# Shaping a minibinder against Smoothelin-like protein 2

The target, from Smoothelin-like protein 2 of Percomorphaceae: MYEKNIEIQNFSSSWSDGMAFCALVHSFFPIEFDYTSLLPANRKQNFELAFGTAELKAGCDRLIEVDDMMIMGRKPDPMCVFTYVQSLYNHLRKFE

The starting binder, 64 residues long: MKKKKLSRKFLIRLAKRIYKKIMKKFKKKGGKLSFGEVIRSLGELFEEVLEELFEEEEEEEEEQ

The target's site combines an extended loop, including I6, E7, I8 and F11, with helices bearing hydrophobic L24, M79, F82 and Y89 and polar Q86 and R93. The binder meets it with two helices and their connecting loop.

All structures and all effects on binding here are computed, not measured. Each candidate carries replacements in the binder and is compared with the parent, the best design so far.

## 1. Positions 23, 32 and 42

What follows from M to Y at position 23, K to G at 32 and L to T at 42? Computed binding goes down sharply, and the parent stays. Its M23 rests on target F11, its loop K32 forms a salt bridge with E7, and its L42 covers F82 and Y89. The candidate has no reliable pose, but losing charge and hydrophobic surface could both matter.

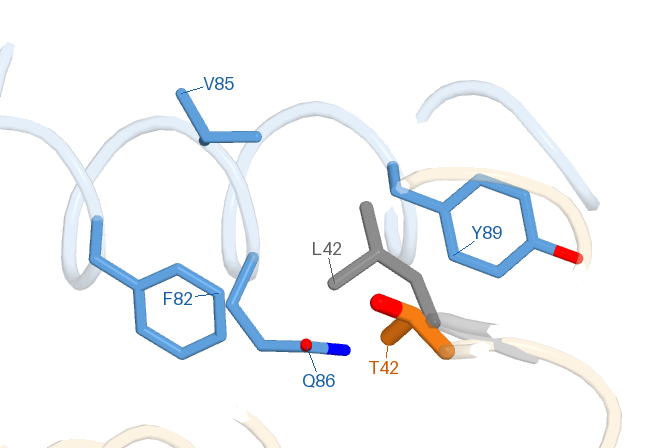
L to T at position 42, overlaid on the parent's pose, with the old side chain gray, the new orange, and target F82, V85, Q86 and Y89 blue. In every panel, a dashed line is a polar contact in that particular model; some don't hold up in repeat predictions, and the text doesn't count them.

## 2. Positions 26, 32, 33 and 39

How about F to M at position 26, K to R at 32, L to V at 33 and I to Y at 39? The set is predicted to be very damaging and is dropped. The parent's I39, on the second helix, sits among target Y2, L24 and Y89. Tyrosine might fit poorly there, though no dependable structure confirms it.

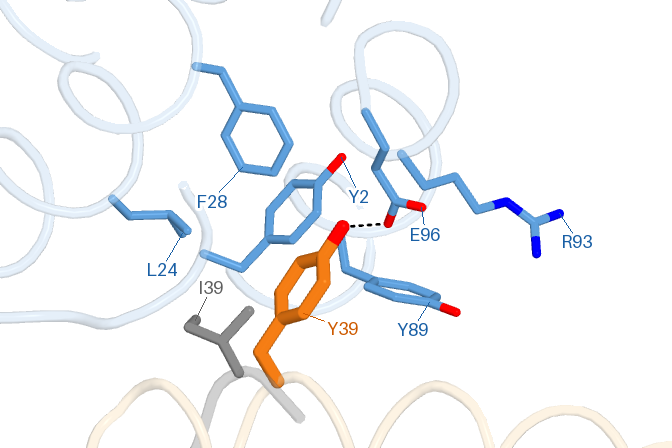
I to Y at position 39, with target Y2, L24 and Y89.

## 3. Positions 8, 18, 35 and 36

What of R to F at position 8, I to W at 18, F to Y at 35 and G to Y at 36? The modelled interaction gets far weaker, so the parent stands. Its I18 meets target F82 and Q86, and its F35 lies against K4, I6, A23 and L24. The candidate's placement is uncertain, but larger rings may crowd these surfaces.

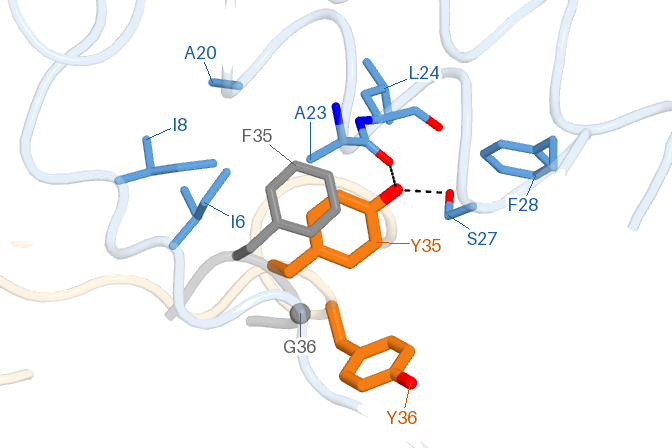
F to Y at position 35 and G to Y at 36, with target I6, A23 and L24.

## 4. Positions 18, 26, 35 and 39

What happens with I to S at position 18, F to I at 26, F to L at 35 and I to A at 39? Computed binding goes up, and this becomes the parent. On the first helix, S18 keeps target F82 and adds a hydrogen bond to Q86, while I26 retains only Q9. On the second, L35 gives up target K4 but gains I8 and W15, and A39 releases L24. The new contacts may outweigh the losses, though no replacement can be credited alone.

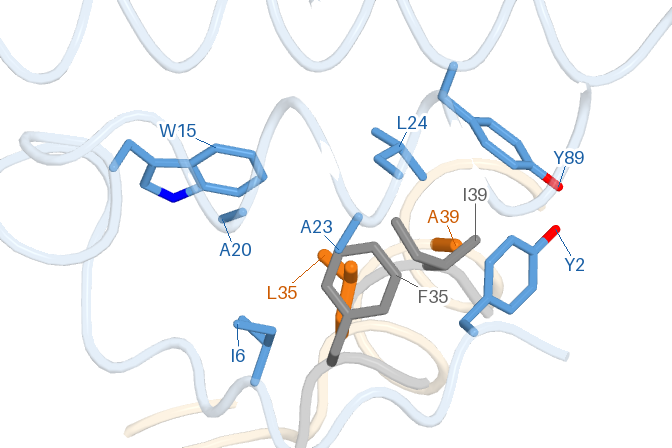
F to L at position 35 and I to A at 39, with target W15, L24 and Y89.

## 5. Positions 19 and 23

Where do Y to K at position 19 and M to V at 23 lead? They are expected to hurt badly, and neither is kept. The parent's Y19 spans target F11, P78, M79 and F82, with its M23 against N10 and F11. No convincing complex emerges; lysine probably substitutes poorly for a ring on this hydrophobic patch.

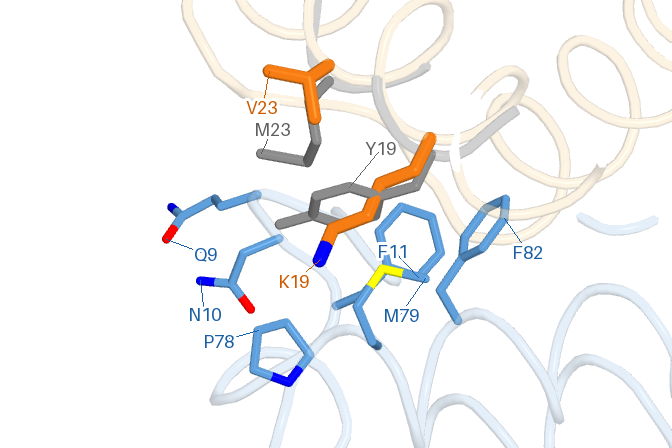
Y to K at position 19 and M to V at 23 on the parent's pose, with target F11, M79 and F82.

## 6. Positions 23, 38 and 40

And M to S at position 23, V to K at 38 and R to V at 40? Predicted binding falls steeply, leaving the parent in place. Its V38 touches target I8 and F11, whereas its R40 has no lasting partner. Burying a charge at 38 is a plausible cost, although the new geometry is unresolved.

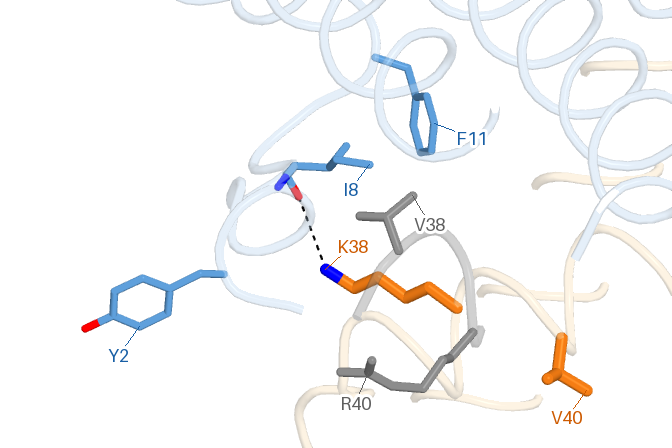
V to K at position 38 and R to V at 40, with target Y2, I8 and F11.

## 7. Positions 22 and 39

What comes of I to L at position 22 and A to I at 39? Computed binding holds about level, and the parent stays. Binder I39 regains target L24, but binder L22 loses F82 and binder L35 loses I8 and W15. These changes may cancel.

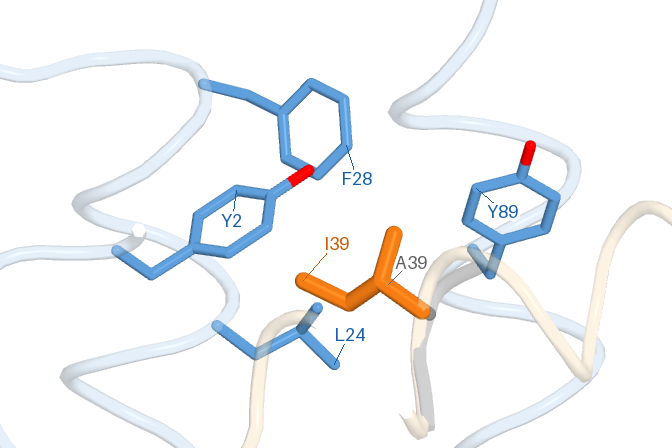
A to I at position 39, with target Y2, L24 and Y89.

## 8. Positions 14, 15, 23 and 35

How do L to F at position 14, A to M at 15, M to L at 23 and L to Y at 35 fare? They are predicted to diminish binding greatly and are discarded. The parent's L35 nestles among target I6, I8, W15, A23 and L24. Both candidates with tyrosine here lack a trustworthy pose, suggesting a poor fit, though neither isolates it.

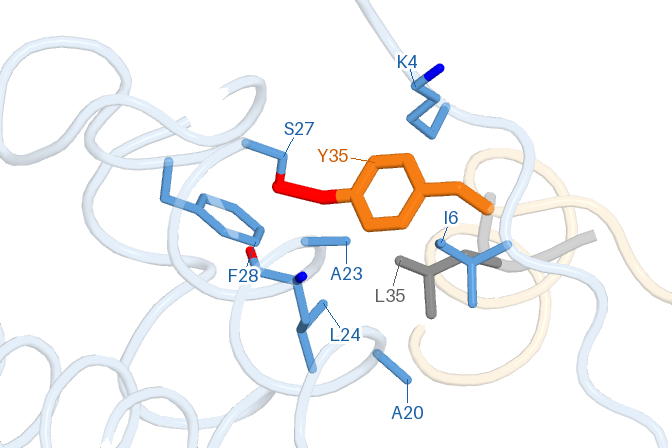
L to Y at position 35, with target I6, A23 and L24.

## 9. Positions 22, 31, 33 and 42

What about I to D at position 22, G to R at 31, L to Q at 33 and L to F at 42? The modelled interaction gets much weaker, and nothing carries forward. The parent's I22 lies against target F11 and F82, where aspartate would probably shed water without finding a partner. Without a settled pose, that remains conjecture.

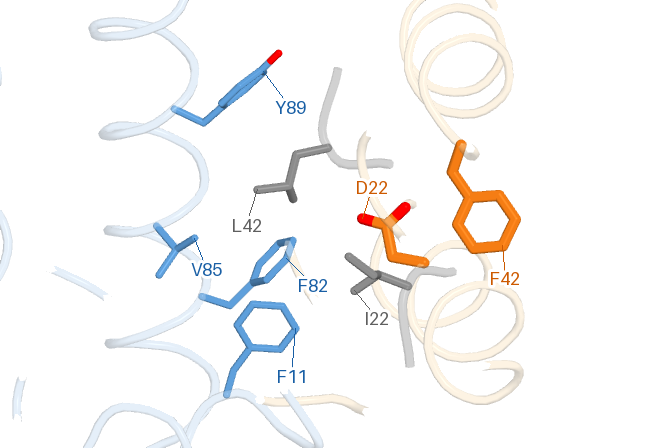
L to F at position 42 and I to D at 22 on the parent's pose, with target F11, F82 and Y89.

## 10. Positions 26 and 32

What do I to Q at position 26 and K to R at 32 do? Computed binding drops heavily, so the parent remains. Its I26 touches target Q9, and its K32 pairs with E7. The candidate cannot be placed reliably, and since arginine keeps the charge, these contacts do not readily explain the loss.

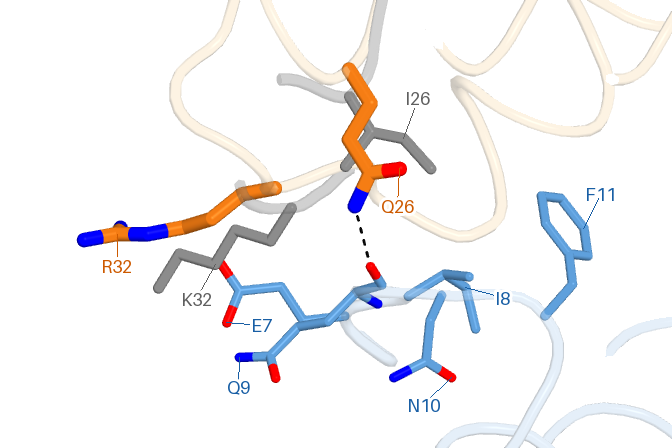
K to R at position 32 and I to Q at 26, with target E7 and Q9.

## 11. Positions 22, 26, 34 and 39

And I to Y at position 22, I to L at 26, S to P at 34 and A to N at 39? This set is expected to hurt severely and is left behind. The parent's I22 contacts target F11 and F82, and its A39 contacts Y2 and Y89. Added bulk or polarity may disturb these aromatic neighbours, but the new arrangement is unclear.

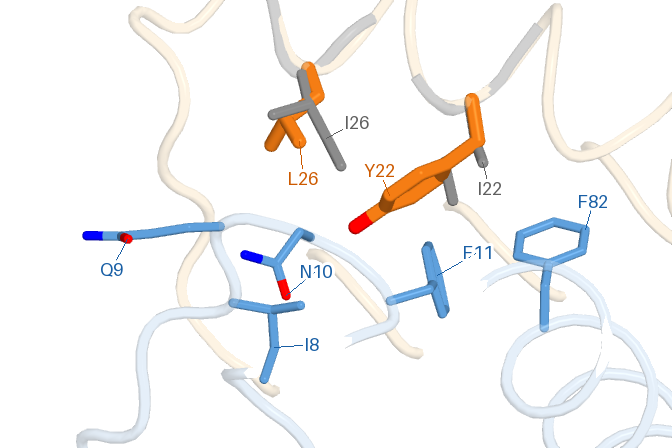
I to Y at position 22 and I to L at 26, with target Q9, F11 and F82.

## 12. Positions 33 and 42

What results from L to M at position 33 and L to I at 42? The pair is predicted to boost binding and joins the parent. Loop residue M33 preserves the backbone hydrogen bond to target I8. Binder I42 keeps target F82 and trades Y89 for F11 and Q86, while binder F46 gains Q86. Isoleucine's branching may suit this surface, though methionine could also contribute.

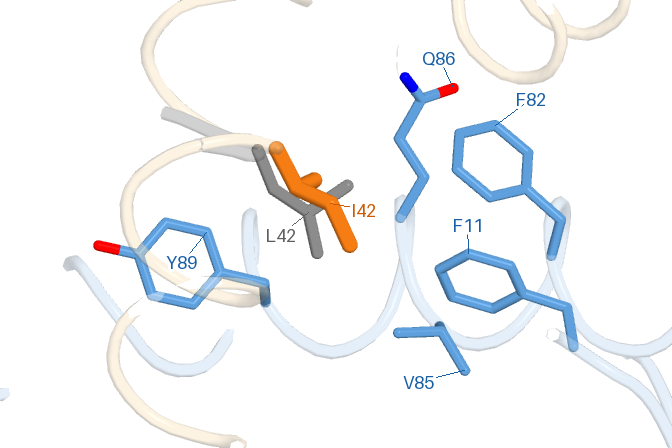
L to I at position 42, with target F11, F82, Q86 and Y89.

## 13. Positions 34, 39 and 54

How about S to P at position 34, A to M at 39 and F to K at 54? They are predicted to be tolerated, without clear gain, so the parent is unchanged. Binder M39 adds target L24 and V85 to Y89, while binder P34 only grazes the target and K54 makes no persistent contact. Extra packing at 39 seems to offer little.

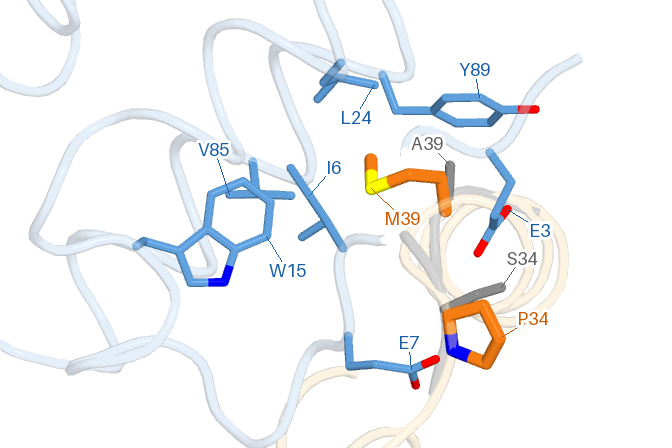
A to M at position 39 and S to P at 34, with target I6, L24, V85 and Y89.

## 14. Positions 16, 36 and 46

Where do K to Y at position 16, G to E at 36 and F to T at 46 lead? The modelled interaction gets stronger, and all three are kept. Binder Y16 settles against target M79, which lysine only brushed, and binder E36 newly reaches Y2. On the second helix, T46 hydrogen-bonds to target Q86, where phenylalanine simply leaned on it. Any of these may help.

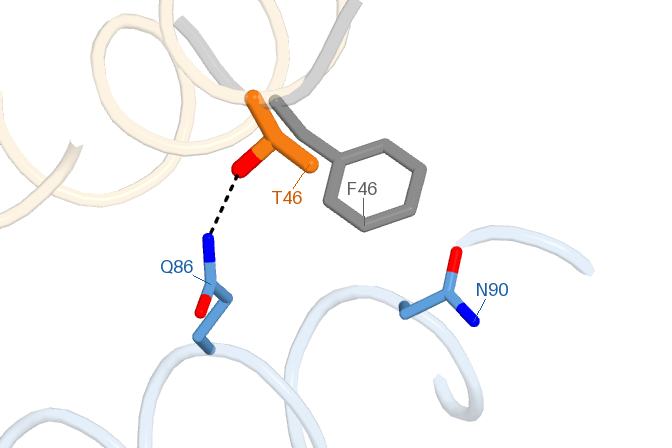
F to T at position 46, with target Q86 and N90.

## 15. Positions 32, 36 and 42

What follows from K to E at position 32, E to I at 36 and I to V at 42? Computed binding goes far down, and the parent holds. Binder E32 brings a like charge close to target E7, probably repelling it. Binder I36 loses target Y2, while V42 keeps isoleucine's partners with a smaller side chain.

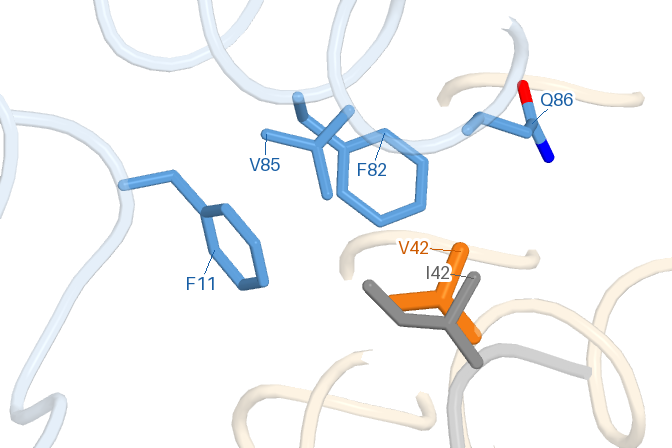
I to V at position 42, with target F11, F82 and Q86.

## 16. Positions 15 and 22

What of A to R at position 15 and I to A at 22? The pair is predicted to diminish binding and is not adopted. Binder R15 reaches target T83, but neighbouring Y16 loses target M79. Binder A22 still meets target F11 and F82, though it probably fills the space less well.

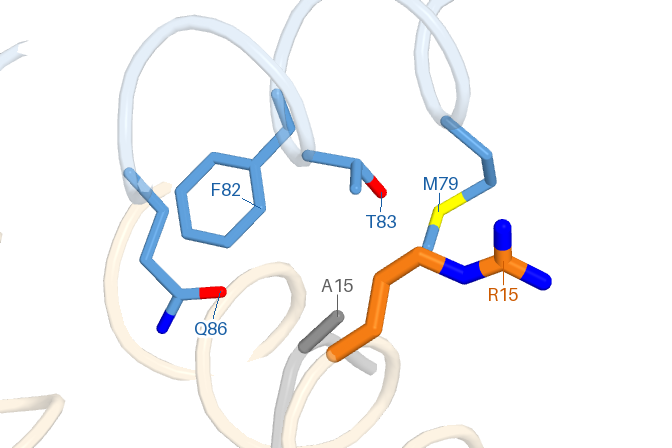
A to R at position 15, with target M79, F82 and T83.

## What the target wants

The best design is candidate 14, which also inherits the replacements of candidates 4 and 12 and is predicted to bind far better than the start: MKKKKLSRKFLIRLAYRSYKKIMKKIKKKGGKMSLEEVARSIGELTEEVLEELFEEEEEEEEEQ

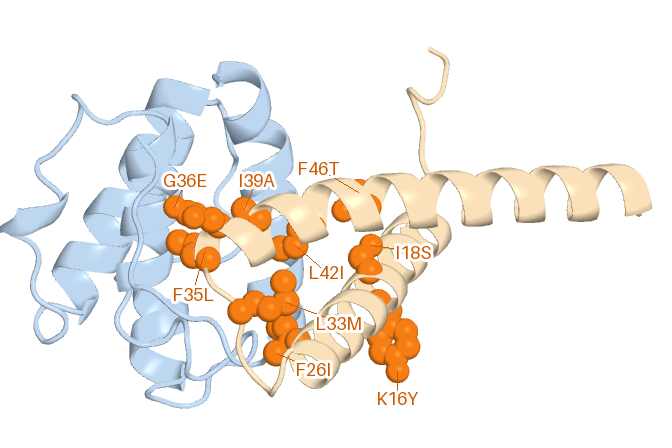
The final complex, with the target pale blue, the binder pale orange and side chains that differ from the start as orange spheres.

The predictions favor hydrophobic cover for target F11 and F82, supplied by binder Y19, I22, M23, V38 and I42, plus leucine at 35 reaching toward target W15. The binder's backbone at 33 and 35 hydrogen-bonds to target I8 and I6.

Around this core, they favor small hydroxyl side chains at binder positions 18 and 46 for target Q86, tyrosine at 16 for M79, glutamate at 36 for Y2, and complementary charges at 32 and 47 facing E7 and R93. Binder position 39 accepts alanine, isoleucine or methionine.

They discourage charge at binder positions 19, 22 and 38, tyrosine at 35, and an acid at 32. Because every candidate combines replacements, each of these preferences remains an inference.